# A helical minibinder against a Nocardioides DUF6924 protein

An isoleucine at the end of a helix marked the binding site on the target, a DUF6924 domain-containing protein from Nocardioides. Beyond it ran a loop bearing asparagine and aspartate, while another loop mixed valines with acidic side chains. The starting minibinder, 65 residues long, faced this surface with its first and third helices.

Target sequence: MNPDRIVQLVADGLAPLIRTDFSADDAWRRVVEALSQESDVVADGDEYTANLEAISDVGFDTITPETLANAWPREHPGYVILADQRSMREAMSGEDPTVVLVDLSADEEDEEEFGWVFGQAFRCVASEVASVEANLSIANMDFAEFADAVDDDGVFRGF

Starting binder sequence: MSEIEARIERMLRALRNWGLIDEDSEEELREYLIALFEKYEDGSPKERNKAVLKFFLELIRRRRR

Predicted starting complex, target first:
């Protein structure tokens, strides 16, 4: 797996949304649309769209947070979003699909001082992604704080 | 350093890394953030996050479109 294109997107300030399941194009299209919706959960009375770029490249078929973290250059810290088989199934069923957010921002000092884990991941409903992306972009919340706030089924649905 | 002060320092570093503020404006912003976090000290993370993001929303939008 060659991460160079998505590393550049992260360096440009975007959170790449990466397709990892290629069984159904219409499922992927629904996931992208769900993550492209305007959201007012970021700030009352103001609409916000998450700063994402959707990538459909078979070179990322079946990648995981671990395979991504192992290939990721640490000098380009950021966050990546994976749409996996579960995401596609949920989108086709008419649910608010879930996606996997991946922390590629922790350096060795952060790991030692704060216990952050490079490649840490949590699953998040599409409707909350804009809020998570906005908060992470200005360091208002740590990635781990969202990961620790998932519901009993492992999905972050908001505070 | 308090947890709030540590958070604010990380926020200021992130904003500087993206070129959204410089060293000259940083101290004024630090004082504003201290006051904002004090105002929402007893609030939930949801309340605080909305208040903070409302203040920064225009800067966040300017990073990318």

Every structure was predicted, and every binding outcome was inferred from those structures without measurement. Each design was made from, and compared with, the best so far, termed the working design.

## The two binder helices and their target loops

The first design combined p.Arg10Lys, p.Leu53Val and p.Lys54Gly. Binder Arg10 had touched target Phe114 and paired with Asp142, Leu53 had rested on target Val42, Ala134, Asn135 and Ile138, and Lys54 had met target Ala43. Interaction was predicted to be disfavoured, and the mutations were dropped. Lys10 kept the salt bridge, Val53 reached target Val41 and Ala134, and Gly54 only grazed target Val42. Glycine may have loosened the helix, although its effect was not isolated.

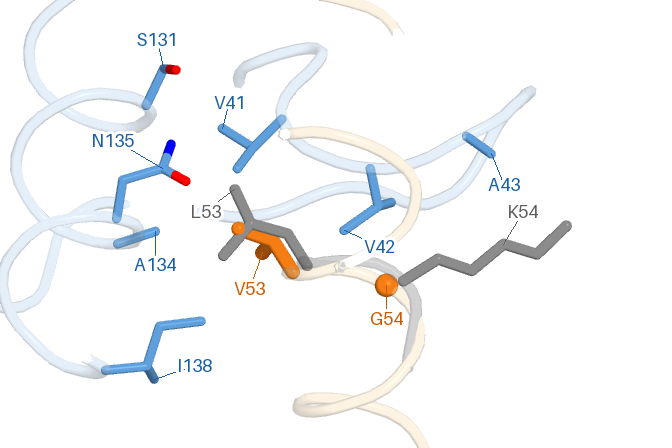
Mutations p.Leu53Val and p.Lys54Gly, with old side chains in gray, new ones in orange, and target residues including Val42, Ala43 and Ala134 in blue. These views use one predicted model apiece and draw its polar contacts as dashes; the description keeps to bonds found in a majority of the models.

The mutation p.Arg7Gln replaced a helix 1 arginine that lay against target Asn140 and formed salt bridges with Asp142 and Glu145. Predicted affinity fell steeply, so the starting design stayed. No reliable placement of the binder emerged. Glutamine can form hydrogen bonds but carries no charge, which probably left the acidic pair without a suitable partner.

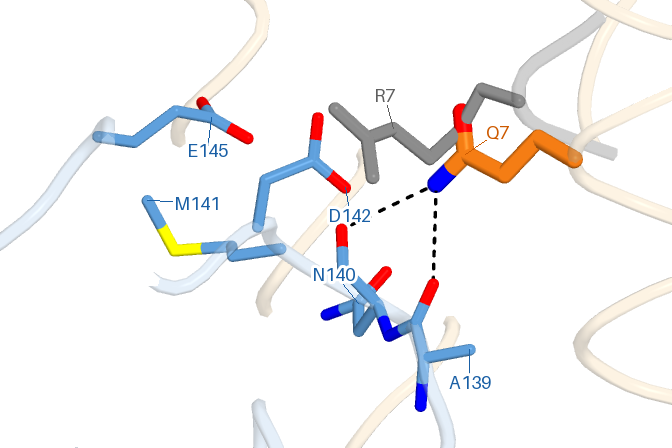
Mutation p.Arg7Gln beside target Asn140, Asp142 and Glu145.

In helix 3, p.Val52Ile, p.Phe56Val and p.Arg61Gln altered residues that had contacted target Asn140, Ile138 and the Glu47 backbone, respectively. Modelled complex formation seemed essentially unaffected, and the working design was kept. Ile52 and Val56 retained their predecessors' partners, whereas Gln61 had no lasting contact. Binder Lys54 gained a salt bridge to target Asp44 as Arg7 lost its bridge to target Asp142, so gains and losses may have cancelled.

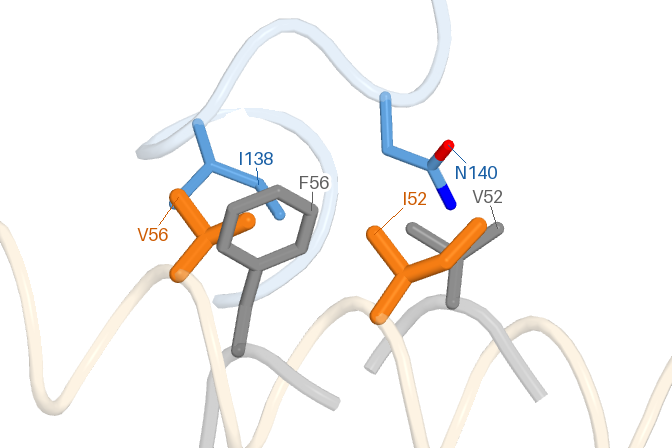
Mutations p.Val52Ile and p.Phe56Val with target Ile138 and Asn140.

With p.Arg7Leu, the arginine linking target Asp142 and Glu145 became hydrophobic. The variant behaved computationally as a severely compromised binder and was discarded. Its position on the target could not be assigned with confidence. Since neither a polar nor a nonpolar neutral residue sufficed, the charge and reach of arginine appeared to matter.

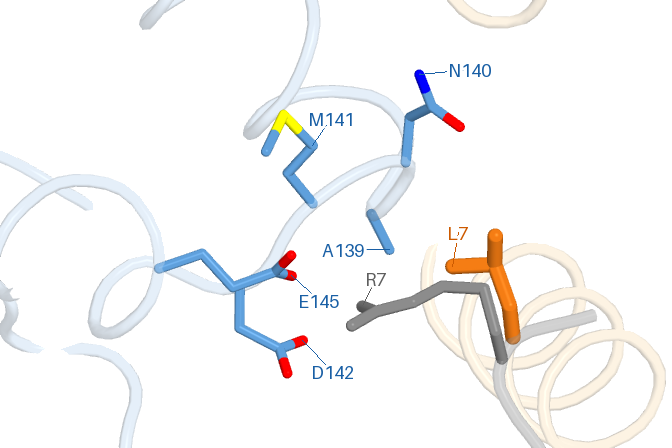
Mutation p.Arg7Leu near target Asn140, Asp142 and Glu145.

## The surface around target Ile138 and Tyr48

The next design joined p.Arg10Lys, p.Trp18Lys and p.Phe56Tyr. Binder Arg10 had contacted target Phe114 and Asp142, Trp18 had covered target Gly13, and Phe56 had leaned on target Ile138. Predicted affinity was classed as improved, and this became the working design. Lys10 made only glancing contact, Lys18 lay against target Ser137 and Ile138, and Tyr56 spanned target Tyr48, Ala134 and Ile138. Binder Lys54 and Arg61 also gained salt bridges to target Asp44 and Asp46. Broader aromatic packing and added charge pairing plausibly helped, but no single mutation could be credited.

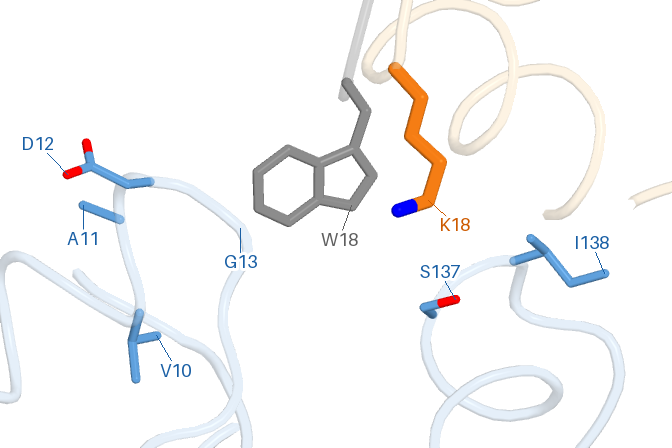
Mutation p.Trp18Lys with target Gly13, Ser137 and Ile138.

Mutations p.Val52Asn, p.Tyr56Ile and p.Leu57Phe followed. Val52 had touched target Asn140, Tyr56 had bridged target Tyr48, Ala134 and Ile138, and Leu57 had met target Val42, Asp46 and Tyr48. The computed call was far worse, and none was retained. Asn52 formed a hydrogen bond to target Asn140, but Ile56 reached only target Ile138, and Phe57 no longer touched target Asp46. Reduced packing and asparagine's modest helix propensity could both have contributed.

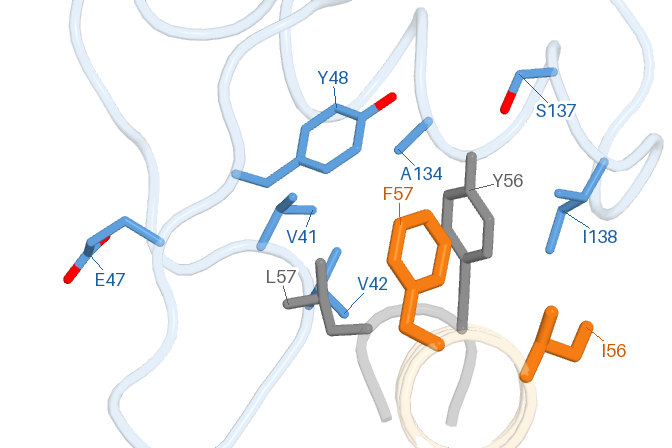
Mutations p.Leu57Phe and p.Tyr56Ile with target Val42, Tyr48 and Ile138.

Another design carried p.Arg7His, p.Lys54Arg and p.Tyr56Ile. Arg7 now engaged the target's Ala139 backbone, Asn140 and Met141 as well as the acidic pair; Lys54 met target Val42 and Asp44, and Tyr56 covered the patch around target Tyr48. Interaction was predicted to be strongly disfavoured, and the set was rejected. No dependable pose was obtained. Histidine is shorter than arginine and mostly neutral, which fitted the earlier losses at position 7, though the other mutations may have added to the effect.

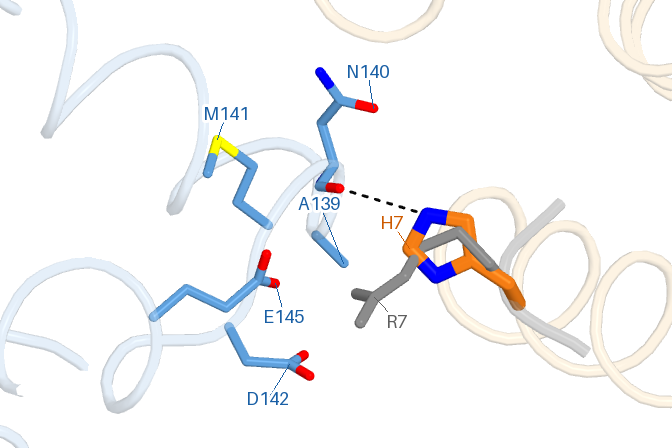
Mutation p.Arg7His beside target Ala139, Asp142 and Glu145.

Mutations p.Asn49His, p.Tyr56His and p.Ile60Val ran along helix 3. Asn49 had sat against target Asn135 and Met141 while hydrogen bonding to Asn140, Tyr56 had occupied its usual patch, and Ile60 had brushed target Tyr48. Predicted affinity dropped sharply, leaving the working design in place. The binder's placement was too uncertain to interpret. A bulkier ring at position 49 might have disrupted a close polar fit, and histidine at 56 offered less hydrophobic surface.

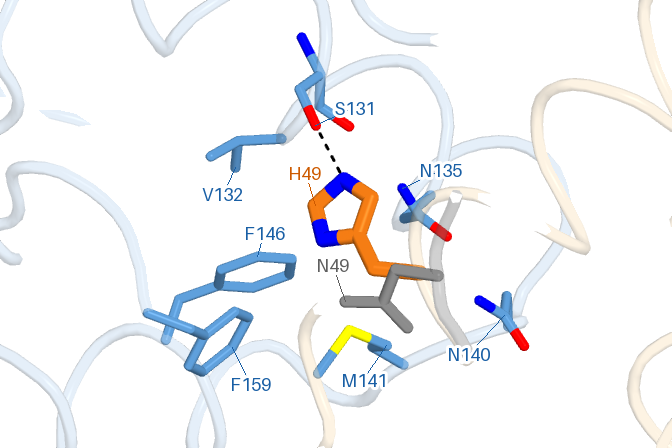
Mutation p.Asn49His among target Asn135, Asn140 and Met141.

The combination p.Ala14Glu, p.Arg48Gln and p.Tyr56His changed an alanine resting on target Ile138, an arginine skimming target Asn140, Met141 and Glu145, and the same tyrosine. Relative to the working design, it seemed to disfavour complex formation in the model and was not adopted. The binder shifted: His56 made broad contacts, including a hydrogen bond to target Tyr48, but Gln48 held none, and binder Arg7 lost its bond to the target's Ala139 backbone. Glu14 lay on target Ala139 near Asp142, suggesting repulsion between like charges as one cause.

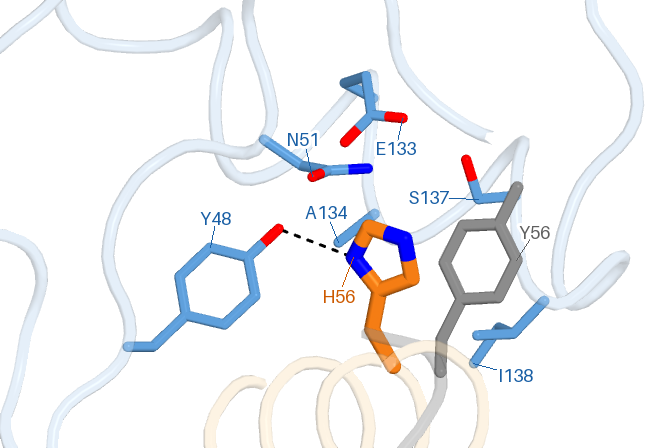
Mutation p.Tyr56His with target Tyr48, Asn51 and Ile138, the old binder superposed on the new pose.

## The patch at target Val41 and Ala134

The single mutation p.Leu53Val shortened a side chain then touching target Val41, Ala134 and Asn135. The variant behaved as an improved binder in the prediction and became the working design. Val53 contacted target Val41, Tyr48 and Ala134, and binder Lys50 gained a salt bridge to target Asp40 and contact with Val41, although binder Lys54 lost its bridge to target Asp44. The smaller residue may have let the helix settle against this loop. Because p.Arg10Lys and p.Leu53Val had now both appeared in favoured designs, suspicion for the first design's result fell on p.Lys54Gly, albeit in a different background.

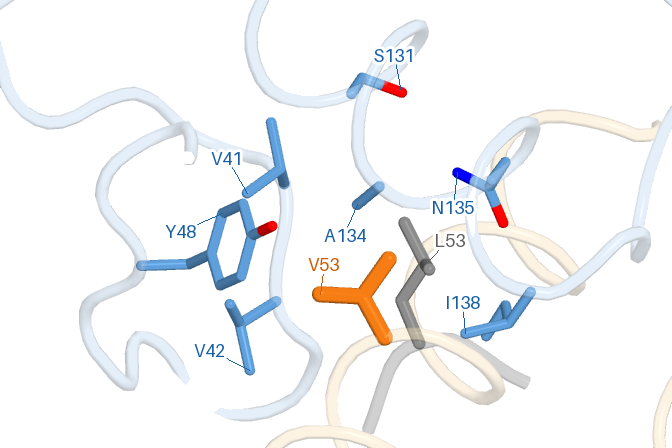
Mutation p.Leu53Val with target Val41, Tyr48 and Ala134.

## Helix 1 and the binder's periphery

Mutations p.Met11Ile, p.Glu38Asp and p.Ser44Gly altered a methionine lying on target Asn140, together with helix 2 and loop residues that lacked stable target contacts. The predicted affinity class was unaltered, and the set was not kept. Ile11 still met target Asn140, and the other two remained clear of the interface, which probably explained the similar result.

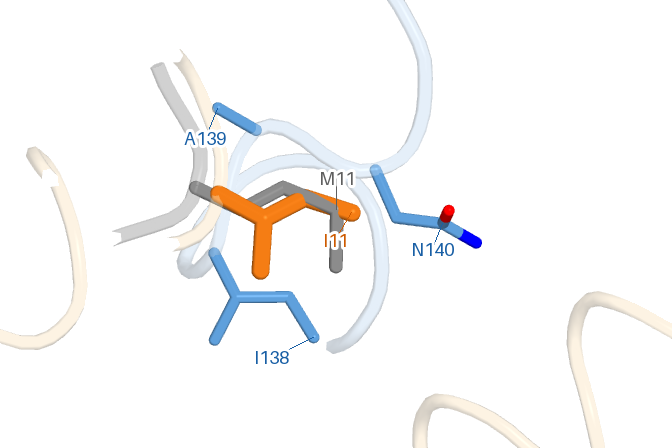
Mutation p.Met11Ile beside target Ile138, Ala139 and Asn140.

The mutation p.Met11Ile then reappeared with p.Leu15Phe and p.Phe55Val. Met11 had touched target Asn140 and Leu15 target Ile138, while Phe55 had no persistent target partner. The computed call was better, and all three entered the working design. Ile11 and Phe15 kept the same partners, Val55 stayed off the target, and binder Lys10 lost its salt bridge to target Asp142. These contacts did not clearly explain the gain. Phe15 might have covered the target isoleucine more fully, or the changes at 15 and 55 might have adjusted the binder's own packing.

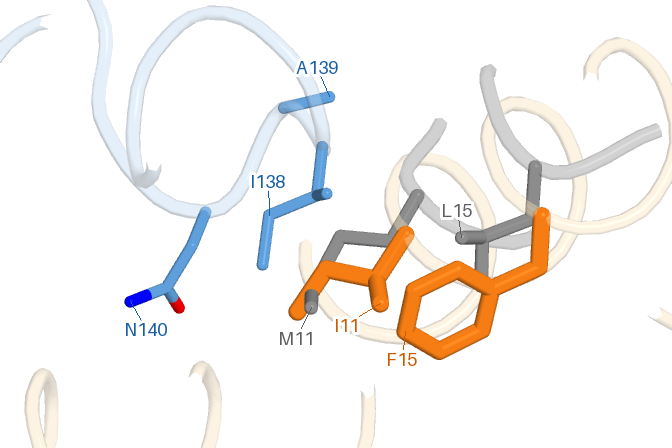
Mutations p.Met11Ile and p.Leu15Phe with target Ile138, Ala139 and Asn140.

Mutations p.Glu38Asp, p.Ser44Gly and p.Glu47Met all fell at binder positions without sustained target contact. Interaction was expected to be unaffected, so the working design stood. None of the new residues engaged the target, consistent with a tolerant periphery.

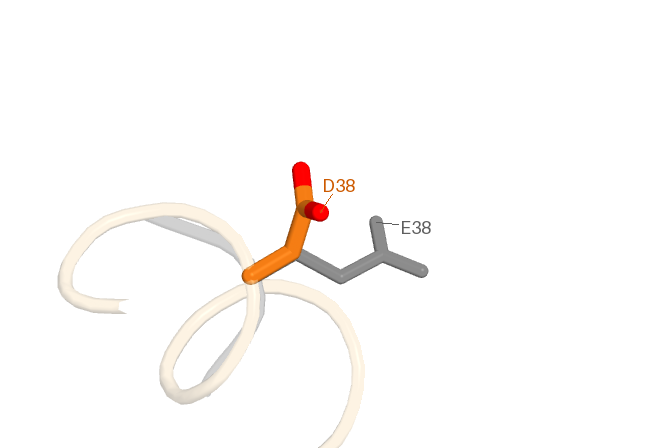
Mutation p.Glu38Asp, with no target residue near enough to be drawn.

## The central faces of helices 1 and 3

The mutation p.Val53Phe placed an aromatic ring where valine had touched target Val41 and Ala134. Predicted affinity went down, and valine was retained. Phe53 additionally reached target Val42, Tyr48 and Ile138, but binder Pro45 left target Phe159, and binder Asn49 lost target Asn135 and exchanged its hydrogen bond to Asn140 for one involving backbone. As valine had also outperformed leucine, bulk here probably disturbed the seating of neighbouring residues.

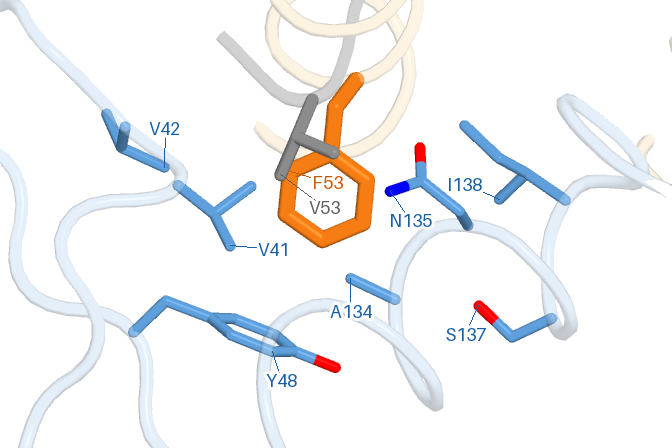
Mutation p.Val53Phe among target Val41, Val42, Tyr48, Ala134 and Ile138.

The next design contained p.Arg7Ile, p.Ile11Thr and p.Pro45Phe. Arg7 had held the target stretch from Ala139 to Asp142 along with Glu145, Ile11 had touched target Asn140, and Pro45 target Phe159. Modelled complex formation seemed strongly disfavoured, and the design was set aside. Ile7 kept only target Asn140, Thr11 bonded to the target's Ile138 backbone, and Phe45 met target Met141 and Phe159. Loss of the arginine was again the likeliest cause, and a restored bridge from binder Lys10 to target Asp142 apparently could not compensate.

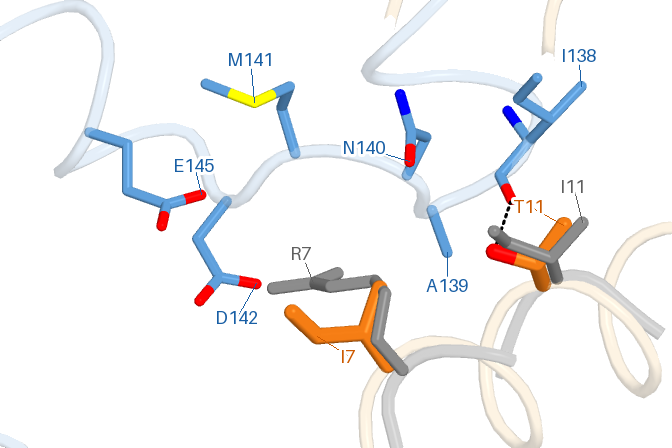
Mutations p.Arg7Ile and p.Ile11Thr with target Ile138, Asn140, Asp142 and Glu145.

Mutations p.Lys50Glu, p.Val52Thr and p.Val53Pro came together in helix 3. Lys50 had lain along target Asp40 to Ala43, with a salt bridge to the former and a backbone hydrogen bond to the latter. Val52 had touched target Asn140, and Val53 target Val41 and Ala134. The variant was modelled as a badly compromised binder and was not carried forward. The pose moved, Glu50 and Pro53 disengaged, and Thr52 bonded to target Asn135 and Asn140. Both charge reversal beside an acidic loop and proline within a helix were plausible causes.

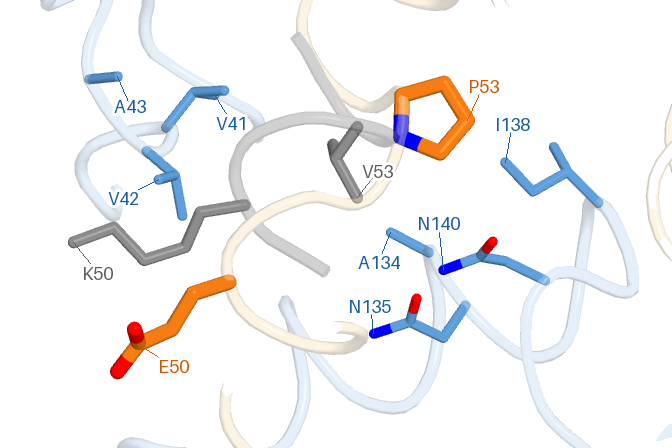
Mutations p.Val53Pro and p.Lys50Glu with target Val41, Val42, Ala43 and Ala134.

Of the residues changed by p.Ile4Val, p.Ala14Val and p.Asp24Asn, only Ala14 had consistently touched the target, at Ile138. Predicted affinity remained in the same class, and the working design was retained. Val14 kept that contact, while binder Tyr56 lost target Tyr48. Position 14 thus seemed to accommodate a slightly larger nonpolar side chain.

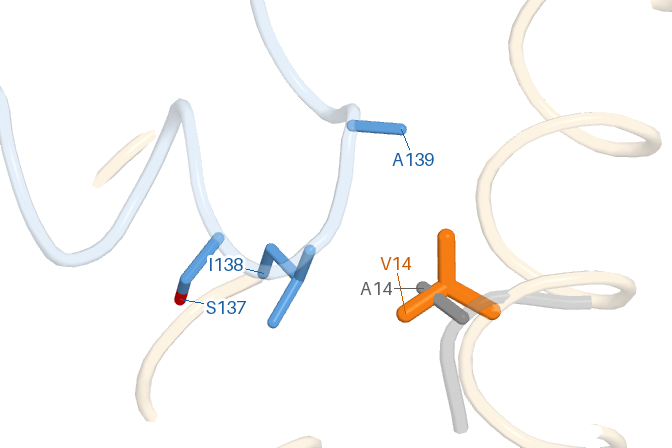
Mutation p.Ala14Val beside target Ser137, Ile138 and Ala139.

## The interface as a whole

The best design carried p.Arg10Lys, p.Met11Ile, p.Leu15Phe, p.Trp18Lys, p.Leu53Val, p.Phe55Val and p.Phe56Tyr. It was predicted to bind far better than the starting design, with a confidently modelled interface.

Final binder sequence: MSEIEARIEKILRAFRNKGLIDEDSEEELREYLIALFEKYEDGSPKERNKAVVKVYLELIRRRRR

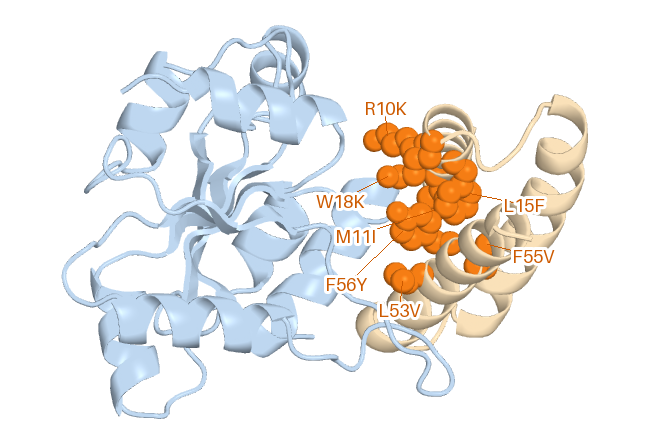
The final complex, with the target in pale blue, the binder in pale orange, and side chains that differ from the start as orange spheres.

On helix 1, the predictions favoured arginine at position 7, paired with target Asp142 and Glu145 and bonded to the Ala139 backbone; every design lacking it fared far worse. Nonpolar binder residues completed this face, with Ile11 on target Asn140, and Phe15 and a small residue at 14 on target Ile138.

On helix 3, they favoured compact valine at 53 over leucine or phenylalanine, against target Val41 and Ala134. On the less direct evidence of combined mutations, they also favoured tyrosine at 56 across target Tyr48 and Ile138, with asparagine at 49 and an aliphatic residue at 52 beside target Asn140. Binder Lys46, Lys50, Lys54 and Arg61 supplied positive charge for target Asp40, Asp44 and Asp46. The predictions argued against replacing Arg7 or enlarging residue 53 and, more tentatively, against acidic residues at 14 or 50 and glycine or proline in the middle of helix 3.